Mutations at the interface of a minibinder and a Streptomyces STAS/SEC14 domain-containing protein

The starting design is a 73-residue minibinder that lays its second and third helices against a largely helical surface of its target, a STAS/SEC14 domain-containing protein from Streptomyces. All structures here are computed, and every effect on binding is predicted from them rather than measured.

Target sequence: MDIRETRGTTVHEIDATGLPTPEAQDLILRELRTLTERAAPFAAVLLMPAPEERPAGAPATDRIRALKELRPGLTVHCRGLAFVAPADIPEERARALHSSDSLWGCPTTATQDAEAARTWVRSR

Starting design: SLAELRYSVRTVKELVDEAAKLYGATEKQRRKLQRHALEAVADAVEEGLTVEQTINFANGLIHFFGPEIAQEP

On helix 3, binder F64 lies against target Q25, L67 and W104, while its neighbor F65 meets target Q25, A60, R63, I64 and L67. Earlier in that helix, binder Q53, N56 and F57 gather around target S102. Helix 2 supplies salt bridges from binder D43 and E47 to target K68 and R71, respectively. Each variant is built on the best design so far, the incumbent, and compared with it.

Binding after K32N+F64L+E72D is predicted to be much weaker, so the starting design stays. Leucine at binder position 64 touches target L103 instead of Q25, L67 and W104, and the shorter D72 loses a hydrogen bond to the backbone of target A60. Binder K32 only grazes the target to begin with, so the other mutations are likelier causes, though neither is isolated.

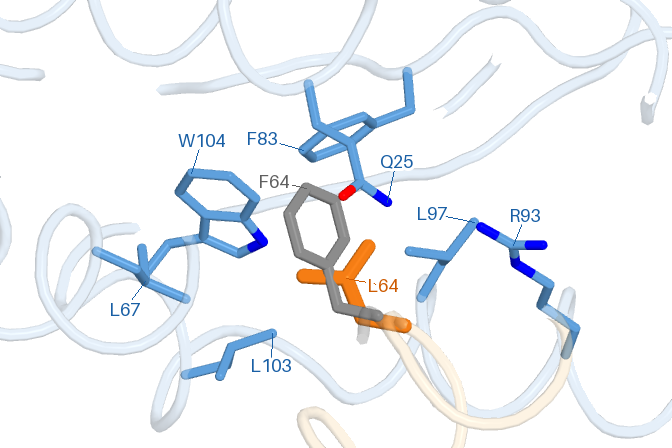
F64L near target Q25, L67, L103 and W104, with the old side chain gray, the new one orange and target residues blue. Dashes in these pictures mark polar contacts in a single prediction; only those that persist from model to model count as bonds in the text.

E47L+F64L makes predicted binding much weaker and is discarded. Binder L64 again meets target L103 in place of the phenylalanine's partners, and the uncharged L47 cannot keep the salt bridge to target R71. Hydrogen bonds from binder N56 to target S102 also disappear, so several losses may contribute.

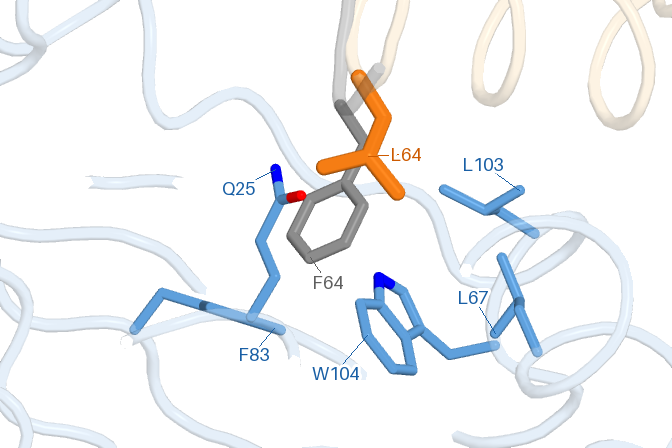
F64L among target Q25, L67, F83, L103 and W104.

With I69Q, the binder is expected to bind far less tightly, and isoleucine is retained. Binder I69 rests on target A60, whose methyl group plausibly suits a nonpolar neighbor better than an amide. The variant cannot be placed reliably on the target, so its new contacts are unknown.

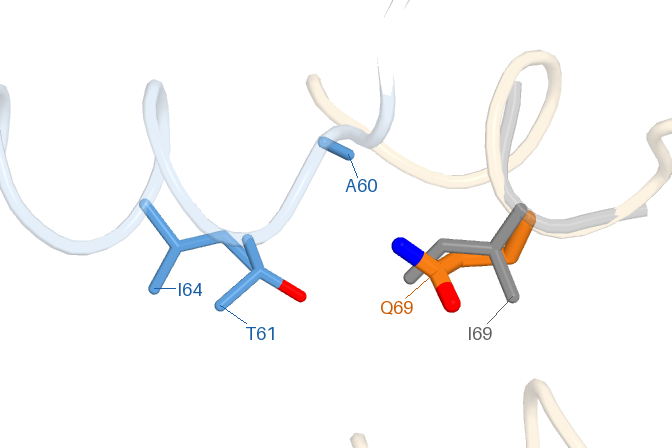
I69Q beside target A60, T61 and I64.

E47D+Q53M+F64V amounts to a large predicted downgrade and is dropped. It alters the binder residues that engage target R71, S102 and the patch around W104, and the resulting complex is too uncertain to interpret. Aspartate and valine may be too short to reach the original partners.

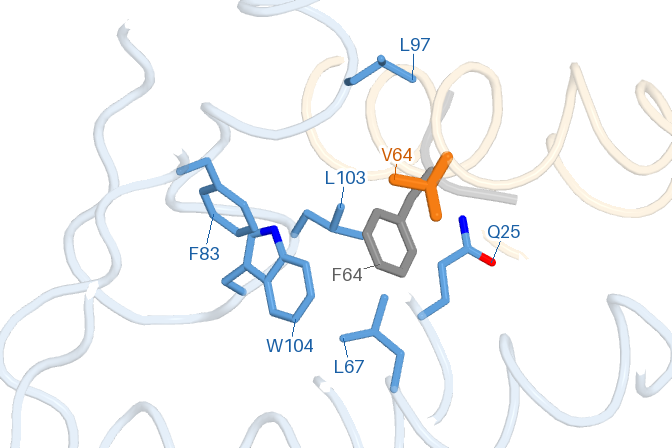
F64V with target Q25, L67, F83 and W104.

Variant P67M+Q71E gives a large loss of predicted affinity and is set aside. Binder M67 only skims target E52 and R54, much as proline skims P55, while E71 draws back from target R54 and P55. Farther away, binder H36 loses target T61 and I64, suggesting a disturbance that spreads beyond the mutated sites.

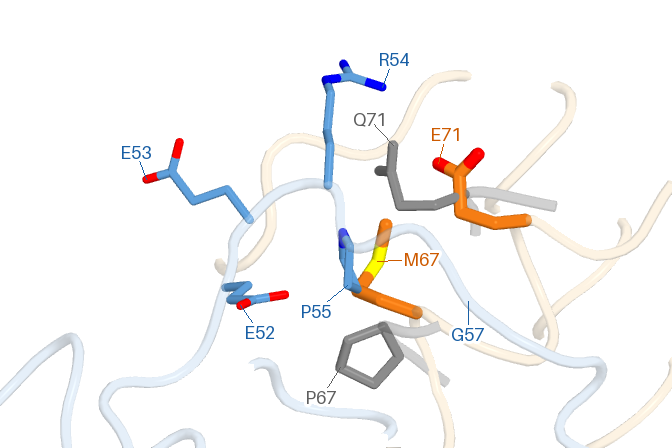
P67M and Q71E near target E52, R54 and P55.

F57N+G60T likely makes a much looser binder than the incumbent, which stands. Binder T60 adds contact with target S100 and L103, and N57 hydrogen-bonds to the L103 backbone. However, position 57 leaves target R71, and binder Q53 and N56 lose backbone hydrogen bonds with target S102. Either removing the ring or crowding the former glycine site could be responsible.

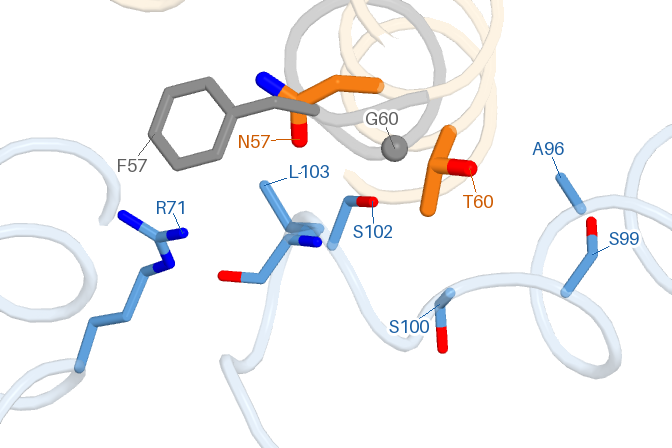
F57N and G60T with target R71, S100, S102 and L103.

Binding after E18R+V51P is predicted to be stronger, and both mutations enter the incumbent. On helix 1, binder E18 has no lasting partner, whereas R18 forms a salt bridge with target E92. Binder L22 also reaches target P90, and binder H63 engages target E92 and R93. Position 51 makes no stable contact before or after. The charge reversal offers the clearer explanation, but an indirect contribution from proline cannot be excluded.

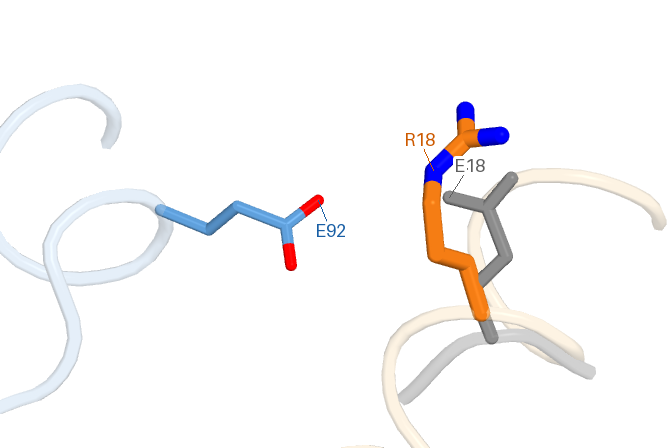
E18R and target E92.

Q53H+Q71H makes modeled binding weaker and is not kept. Binder H53 preserves the backbone hydrogen bond to target S102, and H71 settles against target P55, where glutamine only brushes E52 and R54. Binder E72 loses its hydrogen bond to the target A60 backbone, which may outweigh the added contact.

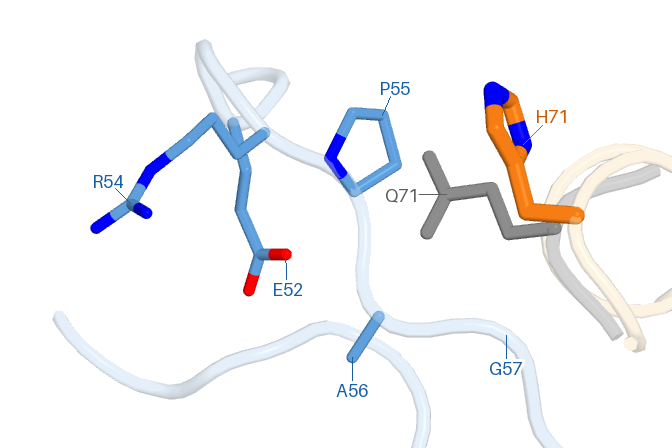
Q71H near target E52, R54 and P55.

With I69W, the binder is expected to bind less tightly, leaving the incumbent in place. Tryptophan keeps the isoleucine's contact with target A60 and extends to I64. These contacts do not explain the decline, although the bulky ring may be harder to accommodate.

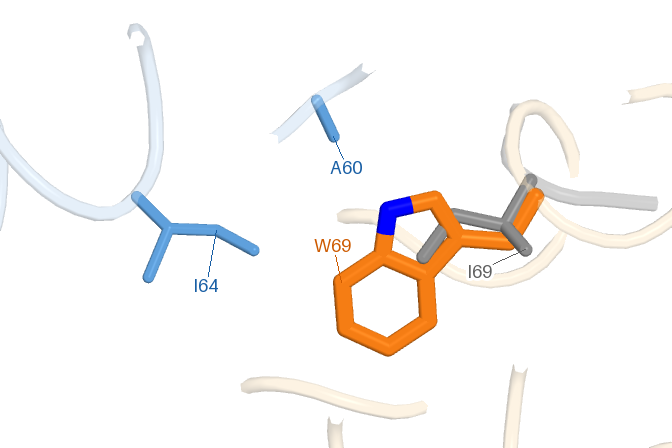
I69W beside target A60 and I64.

F64R is a large downgrade to predicted binding and is rejected. Binder R64 lies against target L103, giving up W104 and Q25, including the hydrogen bond from the binder backbone to Q25. Binder L22, F57 and H63 also lose contacts. This single mutation suggests that a charged side chain is a poor substitute for the ring in a mostly nonpolar site.

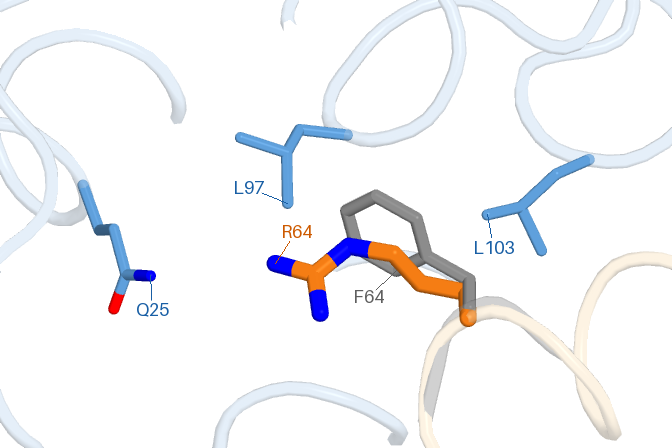
F64R with target Q25, L97 and L103, the old binder overlaid on the new pose.

Variant N56H+L61E+F64M gives roughly equal predicted affinity and is not adopted. Binder H56 turns marginal contacts into hydrogen bonds with target S100 and S102, and position 61 trades nonpolar contact with target I64 for a salt bridge to R63. Binder M64 leaves target Q25 and W104 for P55 and R93. Because the binder sits differently, this result does not show that methionine can fill the phenylalanine's site.

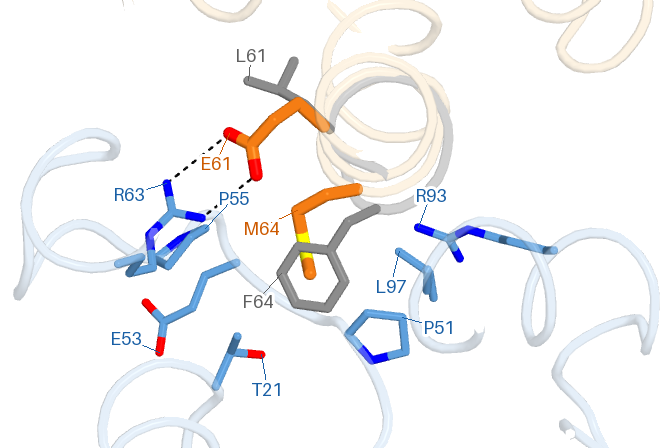
F64M and L61E with target P55, R63 and R93, the old binder overlaid on the new pose.

N56K likely leaves the binder neither tighter nor looser than the incumbent, which remains. In this background binder N56 makes only glancing contact with target S99, D101 and S102, and lysine merely grazes S102, so little appears to be gained or lost.

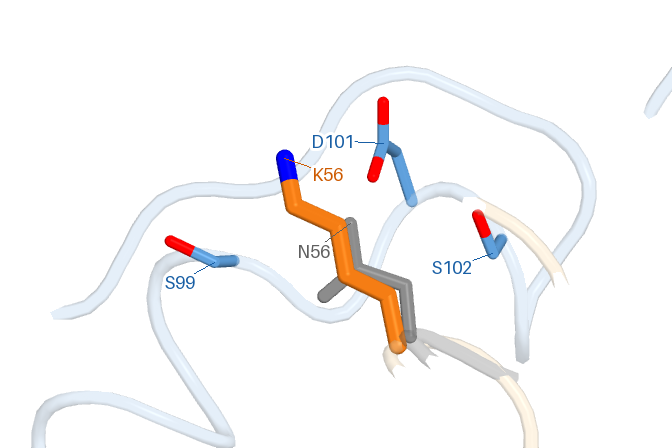
N56K near target S99, D101 and S102.

Binding after E68S is computed to be stronger, and the mutation is carried forward. Binder S68 keeps the contact with target P22 and the hydrogen bond to Q25, but gives up target A60 and a salt bridge to R63. The contacts alone do not account for the gain. A small polar group may satisfy Q25 without the cost of partly burying a long, charged side chain.

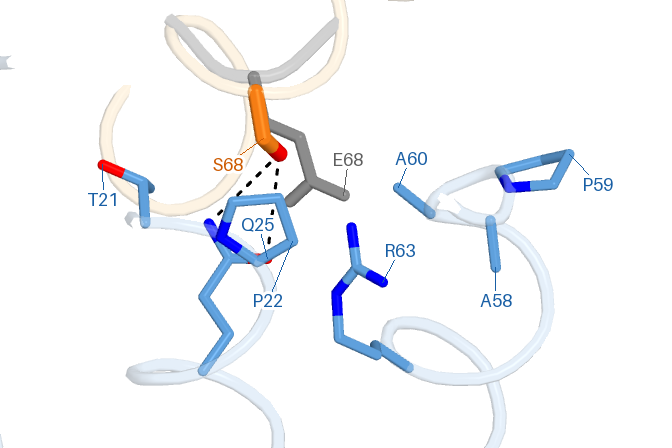
E68S with target P22, Q25, A60 and R63.

N56K+F57R+Q71T makes predicted binding stronger and becomes the incumbent. Binder K56 exchanges hydrogen bonds to the target backbone at S99 and S102 for a salt bridge with D101. Binder R57 keeps the ring's contacts with target R71, S102 and L103 and adds a hydrogen bond to the S102 backbone, despite lying near the positive charge of R71. Binder T71 rests against target P55, replacing faint contacts with R54 and A56. N56K alone is neutral in the earlier background, and no single mutation can be credited here.

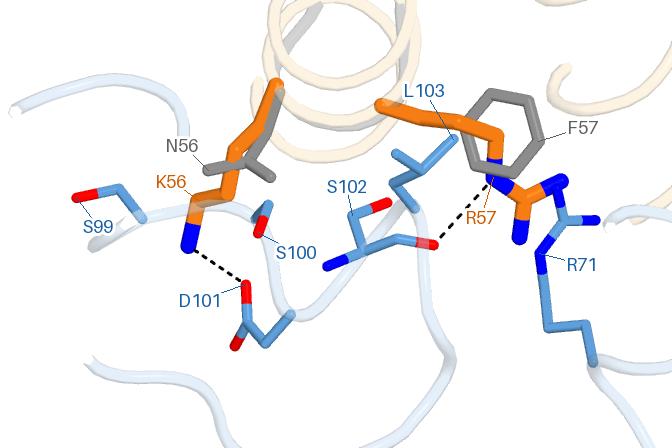
N56K and F57R with target R71, D101, S102 and L103.

With T71Q, the binder is expected to bind about as tightly, and threonine stays. The restored glutamine swaps contact with target P55 for a hydrogen bond to the backbone of target E52. This reversion suggests that the preceding gain comes mainly from binder position 56, 57 or both.

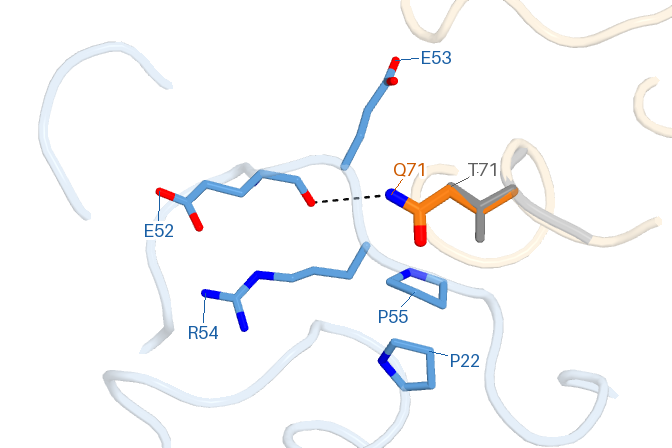
T71Q near target E52, R54 and P55.

R57K+L61V+E72M represents a large predicted downgrade and is discarded. Binder K57 remains near the like charge of target R71 but lacks arginine's hydrogen bond to the S102 backbone. Binder M72 loses the hydrogen bond to target A60, while V61, like leucine, hardly meets the target. The lost hydrogen bonds are plausible causes, although the effects cannot be separated.

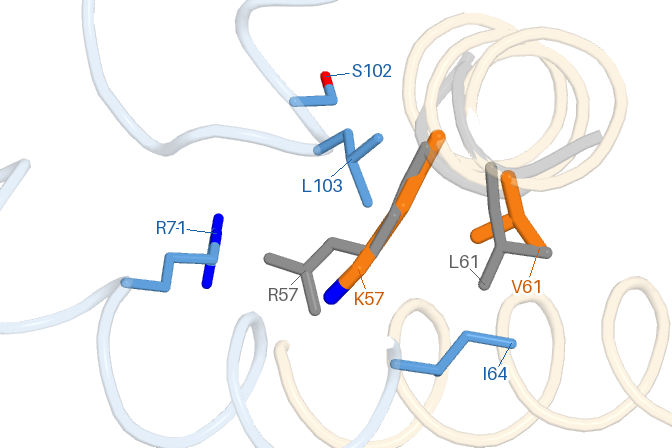
R57K and L61V with target I64, R71, S102 and L103.

The best design overall carries E18R+V51P+N56K+F57R+E68S+Q71T. It is predicted to bind far better than the starting design, and its interface is modeled with confidence.

Final design: SLAELRYSVRTVKELVDRAAKLYGATEKQRRKLQRHALEAVADAVEEGLTPEQTIKRANGLIHFFGPSIATEP

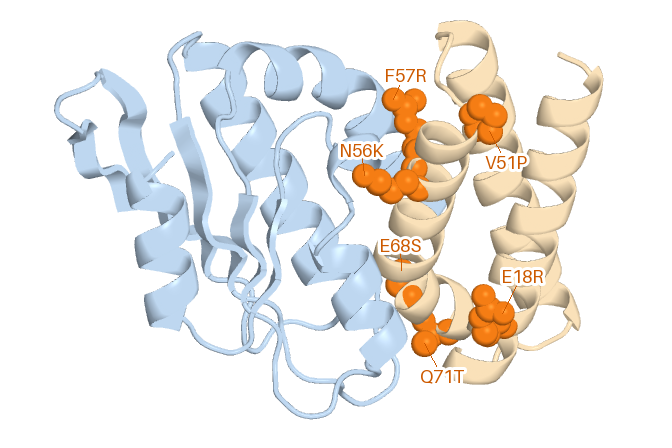
The final complex, with the target pale blue, the binder pale orange and the side chains that differ from the start as orange spheres.

Against this target, the predictions favor a nonpolar center on binder helix 3: F64 against target Q25, F83 and W104, the untested F65 beside it, and a medium-sized aliphatic residue, I69, on target A60. Around that center they favor complementary charges, with binder R18 facing target E92, K56 facing D101, D43 facing K68 and E47 facing R71, although none of these pairs is shown to help in isolation. They also prefer serine to glutamate at binder position 68, and designs in which binder R57 and E72 hydrogen-bond to the target backbone at S102 and A60. Binder position 71 accepts threonine or glutamine. The predictions argue against arginine at 64 and glutamine or tryptophan at 69 and, from combined mutations only, against smaller aliphatic residues at 64 or giving up glutamate at 47 or 72.